Side-chain swaps in a nanobody against a fibronectin type III domain-containing protein

A protein surface that mixes charged and nonpolar side chains poses a problem of balance: a binder must cover the nonpolar patches while giving each charge it buries a partner in place of water. The largely helical site studied here, on a fibronectin type III domain-containing protein from a Flavobacteriales bacterium, was such a surface. All structures and binding outcomes were computed predictions, and none was measured experimentally.

Target sequence: MKLIKAGTSALNADGLIAKSEYVEGKMTANANFPTPNPKITDVTAAREALVAAVAKAESRAIADIAVRNELAEVLRTLLVNLARYVNNVAGGDVNMALTSGFELAKKPEPTSHLNPPVKLEARVSDFEGCVDLLWKRVEDARMYQVYINDADPSDPSKWQMVAVSSKAKARITDLVPGKFYSFRVTALGRIGEGPASDVVSGRAA

Starting nanobody: QLQLVESGGGLVQAGGSMRLSCAASRNIQEDYMGWHRQAPGKQRELVAKITKSWKIVADSVKGRFTISRDNTKNTVYLQMNSLKVEDTAVYYCAALDASDNTQYWGQGTQVTVSS

In silico complex, binder last:
Amino acid sequence: MKLIKAGTSALNADGLIAKSEYVEGKMTANANFPTPNPKITDVTAAREALVAAVAKAESRAIADIAVRNELAEVLRTLLVNLARYVNNVAGGDVNMALTSGFELAKKPEPTSHLNPPVKLEARVSDFEGCVDLLWKRVEDARMYQVYINDADPSDPSKWQMVAVSSKAKARITDLVPGKFYSFRVTALGRIGEGPASDVVSGRAA
Amino acid sequence: QLQLVESGGGLVQAGGSMRLSCAASRNIQEDYMGWHRQAPGKQRELVAKITKSWKIVADSVKGRFTISRDNTKNTVYLQMNSLKVEDTAVYYCAALDASDNTQYWGQGTQVTVSS
Repeated sequence: MKLIKAGTSALNADGLIAKSEYVEGKMTANANFPTPNPKITDVTAAREALVAAVAKAESRAIADIAVRNELAEVLRTLLVNLARYVNNVAGGDVNMALTSGFELAKKPEPTSHLNPPVKLEARVSDFEGCVDLLWKRVEDARMYQVYINDADPSDPSKWQMVAVSSKAKARITDLVPGKFYSFRVTALGRIGEGPASDVVSGRAA
Repeated sequence: QLQLVESGGGLVQAGGSMRLSCAASRNIQEDYMGWHRQAPGKQRELVAKITKSWKIVADSVKGRFTISRDNTKNTVYLQMNSLKVEDTAVYYCAALDASDNTQYWGQGTQVTVSS
């Protein structure tokens, strides 16, 4: 019965301070969560101690860094336990759980947004009449659709799907050697097709 | 998505003052905002941070620089006083969206302190 996650595992001290302040703001006087456990005052105290330790650790002294890291883990634990309390009280009510300020957990999160592919690059291929495309893998994508435009990239009627790839790369073939083409890529997942990448220009080899 | 645009940089003589502004594309009341700087050949370093409840200023600029914000204008400021040649750097506005942990950066504004 996990609707939300603490979202703290990758956060450094600064991130924990920011997250705890945000969640505290959402949890204070929240009628959905009248008896938070841990107490919001415990979260406040741990955040204030971490703020002081962050300031002191700017000296770069090893002991000050160790104290900061220890207090960061105290605050992280409090936020994880608070997220557990929120999940328990919400009892499957997603709207109630979201009033806490914590992020939705991945499951049973419907993927309402696939991210656009980023870092799309067009490289000259080793093969005549081809362009090699690479991009950064999109989380939750099953495959990618590659679109080509041999005219004005601002003309939406000139875009055509040219390839489908299960990998974050594609070789586009049967192009006119030496000609420039515009490309964009979308991710395709459980919820359908996501938004397009930035447009990139590539020259067929 | 949050865009940050810095302004107010330029050339100033040592001992002078300058105020940097960072305009945000949305309300930043809940965001963890800050200023960083990068001098040529050096690593980007923290200058100051601000949240709803507290501020922090790096030791190297403590007593000389002040961070503030105006949530009605979605703007964060860095007031820089008693400027030194070693303050010469590109200054970057930063935001951390606590709701989803996304880090945003502006494109930077050059500050040059001449002797």

Residues were numbered sequentially along each chain, without an antibody numbering scheme. The starting nanobody reached the target with all three binding loops (CDR1, CDR2 and CDR3) and served as the first running best. Each variant was made from the running best and compared with it.

The swap K52→D changed a CDR2 lysine that rested against target E21. It was predicted to be deleterious. The binder could not be placed reliably, possibly because the new carboxylate repelled that glutamate.

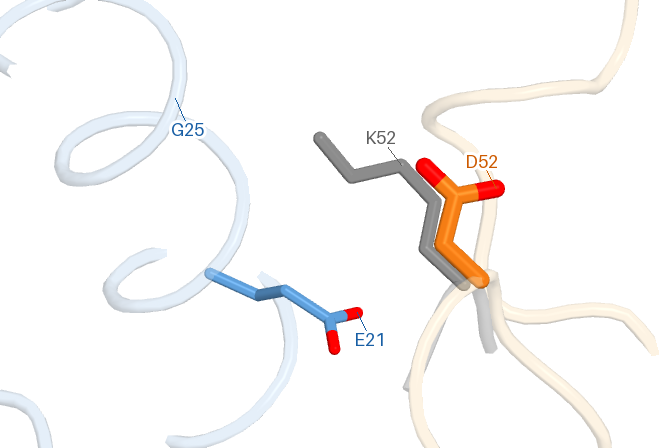
K52→D overlaid on the earlier pose near target E21 and G25, with the old side chain gray, the new one orange and target residues blue. Here and below, any dashes link polar atoms that lie close in one sampled model; a bond that most other predictions lack is treated as absent in the text.

T51→R replaced a CDR2 threonine that hydrogen-bonded to target E21. This swap was predicted to be deleterious and left the binding geometry uncertain. Although arginine complements glutamate in charge, it may have been too long for the space.

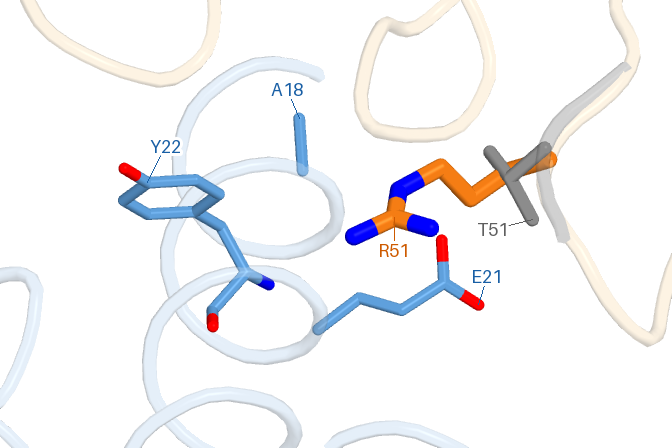
T51→R overlaid on the earlier pose beside target A18, E21 and Y22.

V57→N altered a CDR2 valine that only grazed target E58. The prediction was neutral, and the swap was not kept. The asparagine made no lasting contact, suggesting a position peripheral to the interface.

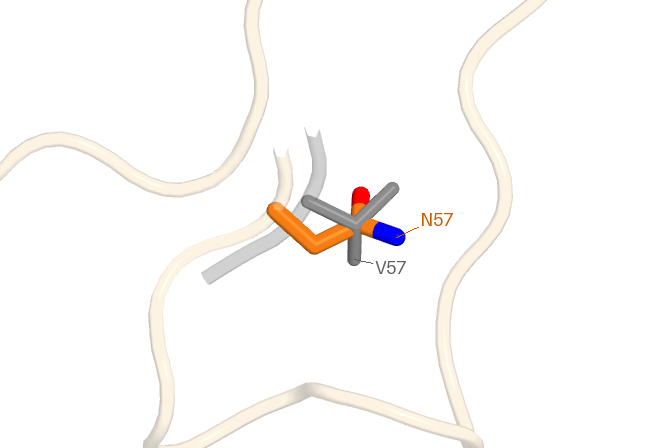
V57→N, with no target residue near enough to draw.

In CDR1, Y32→W exchanged a tyrosine that lay against target D14 and A18 and hydrogen-bonded to D14. The exchange was predicted to be deleterious. No dependable complex emerged, perhaps because tryptophan lacked the hydroxyl and needed more room.

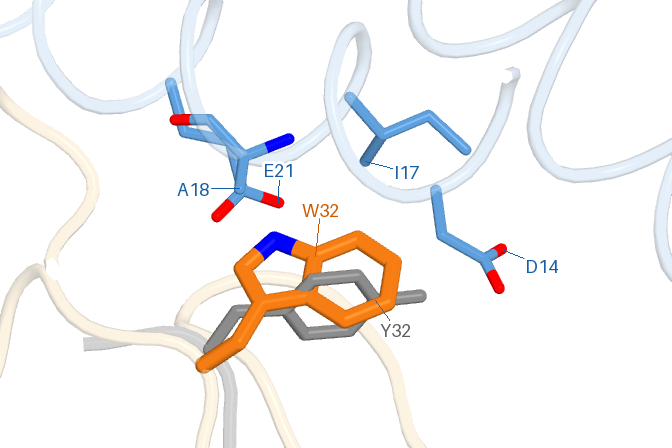
Y32→W beside target D14, I17, A18 and E21.

I56→E/N101→K changed two loops. Binder I56 had touched target A55, while binder N101 had touched target L11 and hydrogen-bonded to K19, E103 and the backbone of G7. The pair was predicted to be deleterious, with no well-defined binding mode. A charge on a nonpolar patch or a lysine near target K19 could have been responsible.

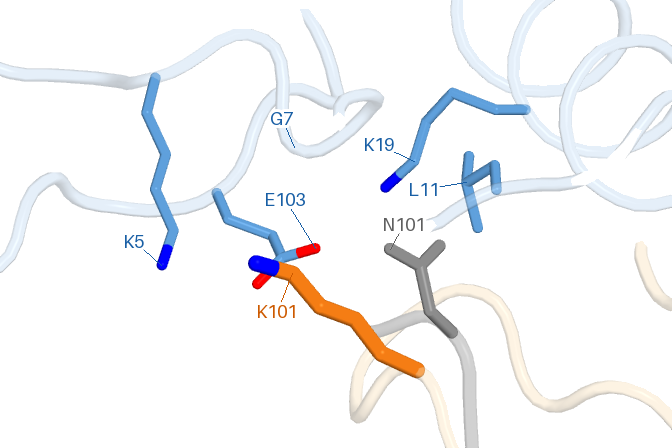
N101→K overlaid on the earlier pose among target K5, G7, L11, K19 and E103.

S53→L replaced a CDR2 serine that held target E21 through both backbone and side-chain hydrogen bonds. It was predicted to be deleterious. The binder's placement became uncertain, plausibly because leucine offered nothing polar to the carboxylate.

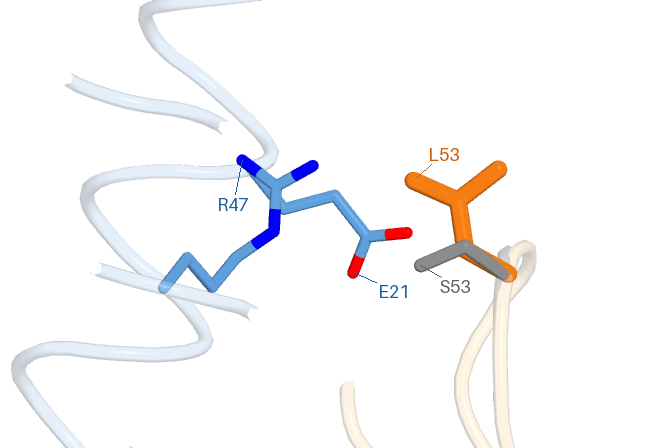
S53→L near target E21 and R47.

In CDR3, S99→G/D100→P changed a serine lying against target Y22 and an aspartate that brushed target K19 and E103. Together the swaps were predicted to be deleterious, and their contacts could not be assigned. Glycine loosens a backbone and proline restricts it, so either might have disturbed the loop.

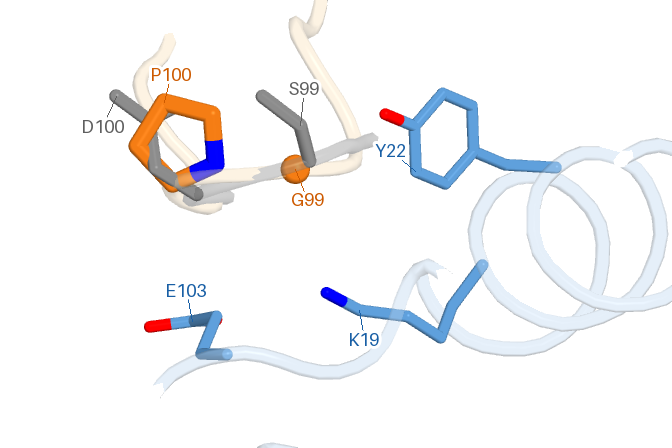
S99→G/D100→P overlaid on the earlier pose near target K19, Y22 and E103.

E30→F/S53→L combined a swap of the CDR1 glutamate touching target Y22 with the earlier swap of the serine bonded to target E21. The combination was predicted to be deleterious and gave no trustworthy arrangement. The leucine had been unfavorable alone, and the phenylalanine evidently did not rescue it.

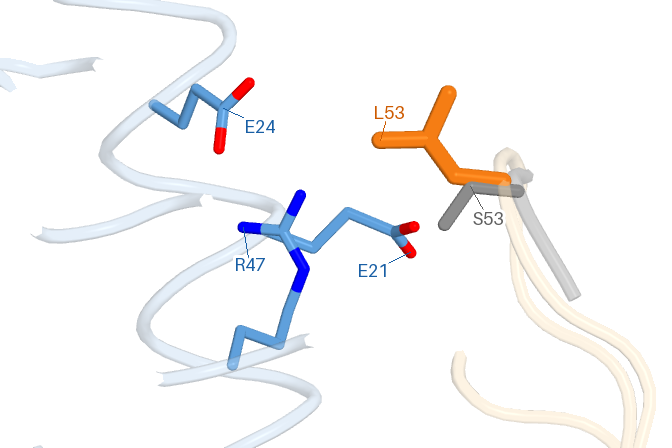
S53→L beside target E21, E24 and R47.

K52→E/S53→R altered adjacent binder residues that both contacted target E21. This variant was predicted to be deleterious, and its interface was unresolved. An acid at binder position 52 may again have been repelled, but the arginine's effect could not be separated.

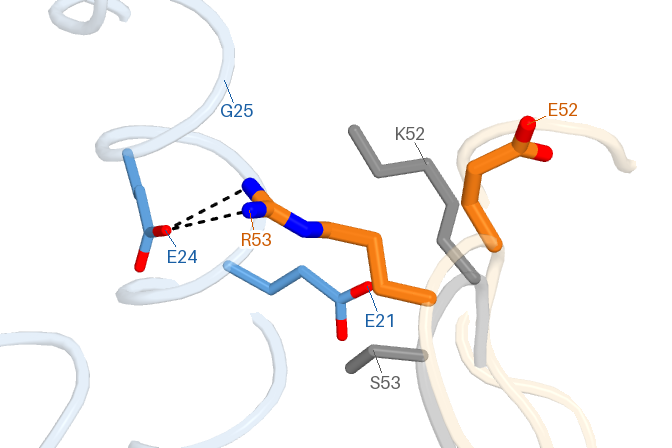
K52→E/S53→R near target E21, E24 and G25.

W54→H/S99→F replaced a CDR2 tryptophan resting on target I17 and V51 and the CDR3 serine beside target Y22. The pair was predicted to be strongly beneficial and became the running best. Binder H54 kept the contact with target V51 and hydrogen-bonded to R47. Binder F99 lay against target Y22, G101 and E103 and made a backbone hydrogen bond to K19.

Elsewhere, binder Y32 gained contact with target I17, and binder L96 with target D14. Binder A98 and N101 lost their hydrogen bonds to target K19, and N101 also lost its bond to target G7. The gain may have reflected a polar partner for target R47, broader coverage around Y22, or both, since neither swap was tried alone.

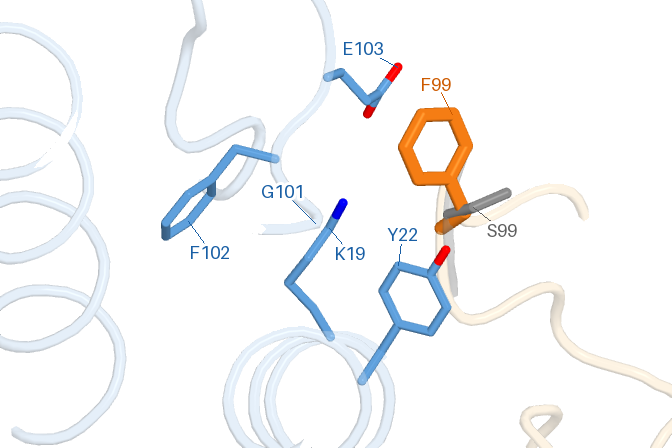
S99→F among target K19, Y22, G101, F102 and E103.

D31→Y/F99→R changed a CDR1 aspartate without persistent target contact and the phenylalanine that met target K19, Y22, G101 and E103. Predicted to be beneficial, both swaps were carried forward. Binder Y31 also formed no stable contact, while binder R99 kept only the backbone bond to target K19 and the contact with Y22. These contacts did not explain the gain.

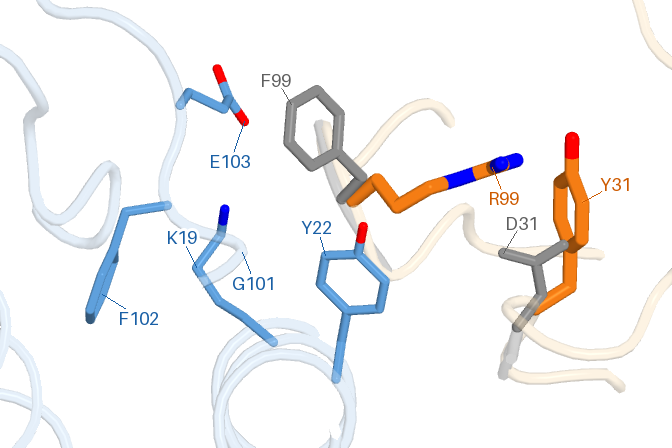
D31→Y/F99→R with target K19, Y22, G101, F102 and E103.

E30→I/H54→S replaced the glutamate against target Y22 and the histidine that engaged target R47 and V51. The result was predicted to be deleterious. Binder I30 still touched target Y22 and binder S54 still touched target V51, but the hydrogen bond to R47 was gone. Serine's short reach was a likely cause, although the isoleucine could have contributed.

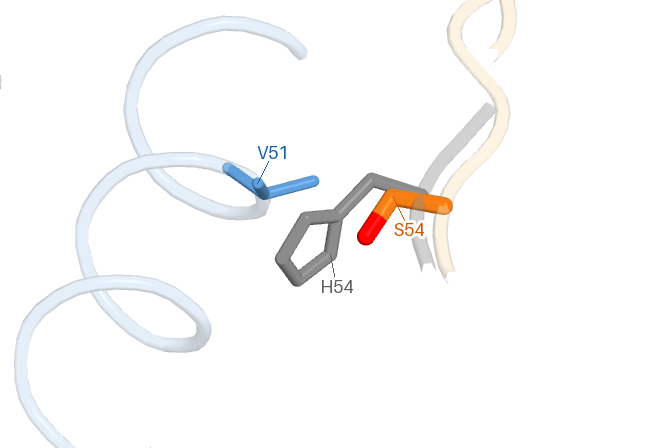
H54→S beside target V51, with the old binder overlaid on the new pose.

Y32→V/L96→P changed the tyrosine now covering target D14, I17 and A18 and a CDR3 leucine that also met D14. It was predicted to be strongly deleterious, leaving no credible bound arrangement. Valine may have left the helix uncovered, or proline may have distorted the base of the loop.

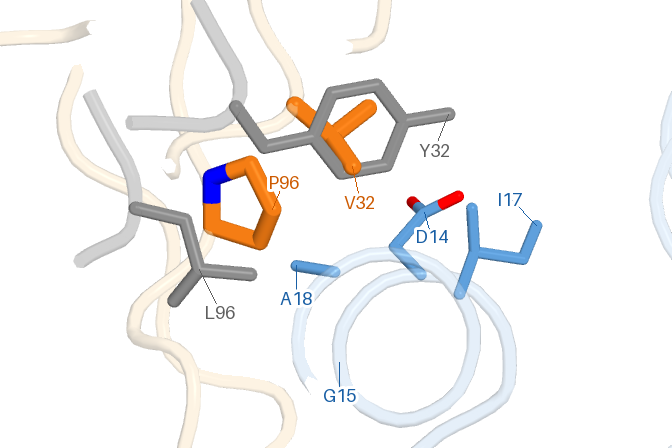
Y32→V/L96→P near target D14, G15, I17 and A18.

K52→T/L96→Y replaced the lysine, which now made a backbone hydrogen bond to target E21, and the leucine against target D14. This pair was also predicted to be strongly deleterious. The complex was poorly defined, possibly through loss of positive charge or crowding by the tyrosine.

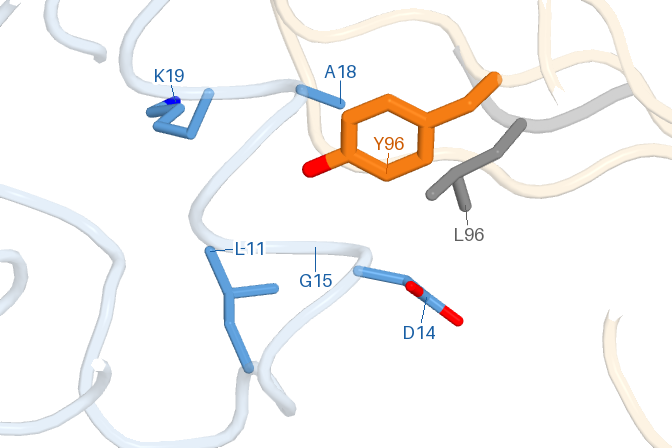
L96→Y among target L11, D14, G15, A18 and K19.

K52→V changed only that lysine, with its backbone bond to target E21. The single swap was predicted to be strongly deleterious, and the binder had no reliable position. A backbone bond does not itself require lysine, so the side chain probably mattered through its charge or its influence on loop shape.

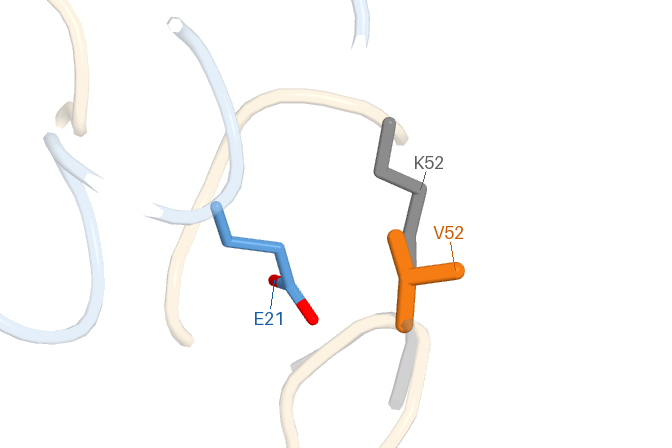
K52→V overlaid on the earlier pose beside target E21.

H54→Q/N101→W exchanged the histidine contacting target R47 and V51 and the asparagine resting on target L11. A strongly deleterious effect was predicted, and no contacts could be assigned with confidence. Tryptophan may have been too bulky, or glutamine a poor substitute for the histidine ring.

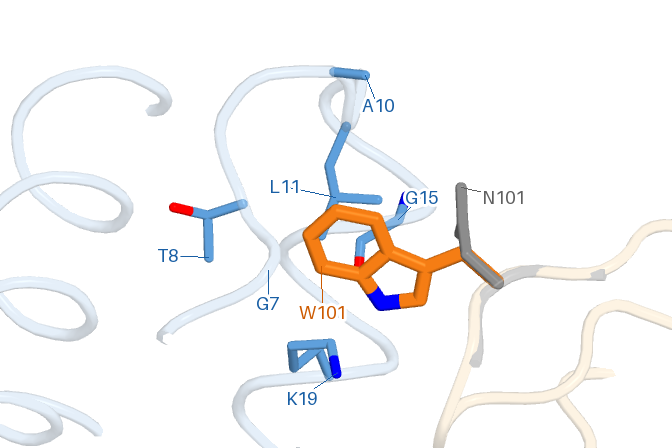
N101→W overlaid on the earlier pose near target G7, T8, A10, L11, G15 and K19.

S53→K replaced the serine hydrogen-bonded to target E21 through backbone and side chain. The swap was predicted to be beneficial and was kept. Binder K53 retained the backbone bond, lay along target E21 and formed a salt bridge with target E24. That pairing apparently outweighed both the lost hydroxyl bond and the nearby positive charge of target R47.

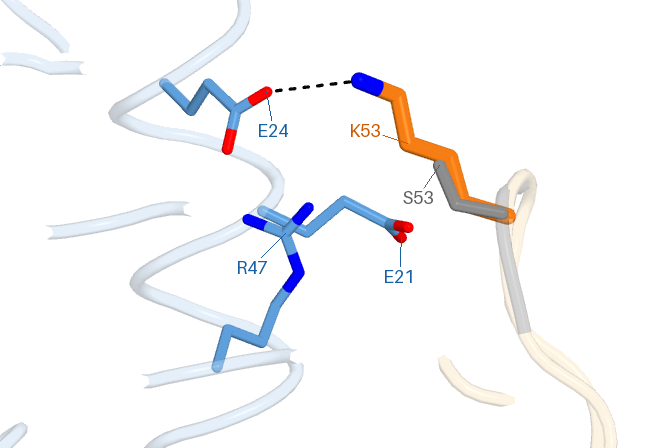
S53→K beside target E21, E24 and R47.

This last variant was the best overall, differing from the start by D31→Y/S53→K/W54→H/S99→R. It was predicted to be a large improvement on the starting nanobody, and its interface was modelled with confidence.

Final nanobody: QLQLVESGGGLVQAGGSMRLSCAASRNIQEYYMGWHRQAPGKQRELVAKITKKHKIVADSVKGRFTISRDNTKNTVYLQMNSLKVEDTAVYYCAALDARDNTQYWGQGTQVTVSS

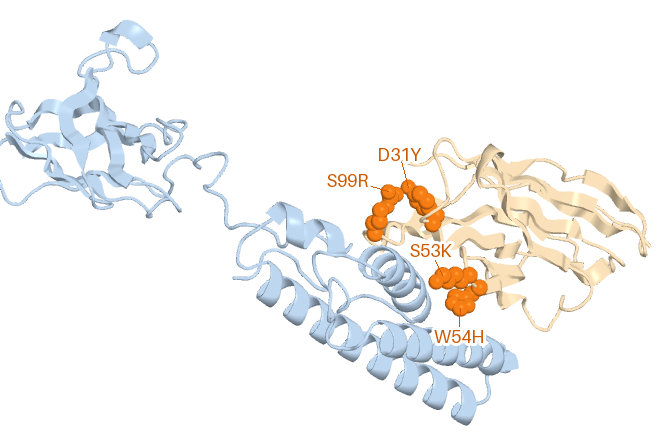
The final complex, with the target pale blue, the binder pale orange and side chains that differ from the start as orange spheres.

Overall, the predictions favored a binder whose CDR2 met target E21 and E24 with a small hydrogen-bonding residue at position 51 and lysines at 52 and 53. In the same loop, binder H54 linked target R47 and V51, and the nonpolar binder I56 covered target V51, V54 and A55. Target D14 was surrounded by binder Y32, L96 and a salt bridge from K49, which was never varied. Binder E30, A98 and R99 gathered around target Y22, with R99 also bonding through the backbone to target K19, while the compact binder N101 touched target L11. Support for binder Y31, H54 and R99 came only from paired swaps.

The predictions disfavored removing the lysine at binder position 52, and placing arginine at 51, leucine at 53 or tryptophan at 32. Less certainly, because the swaps came in pairs, they also argued against proline or glycine at the CDR3 positions tried, larger side chains at 96 and 101, valine at 32, an acid at 56, and serine or glutamine at 54.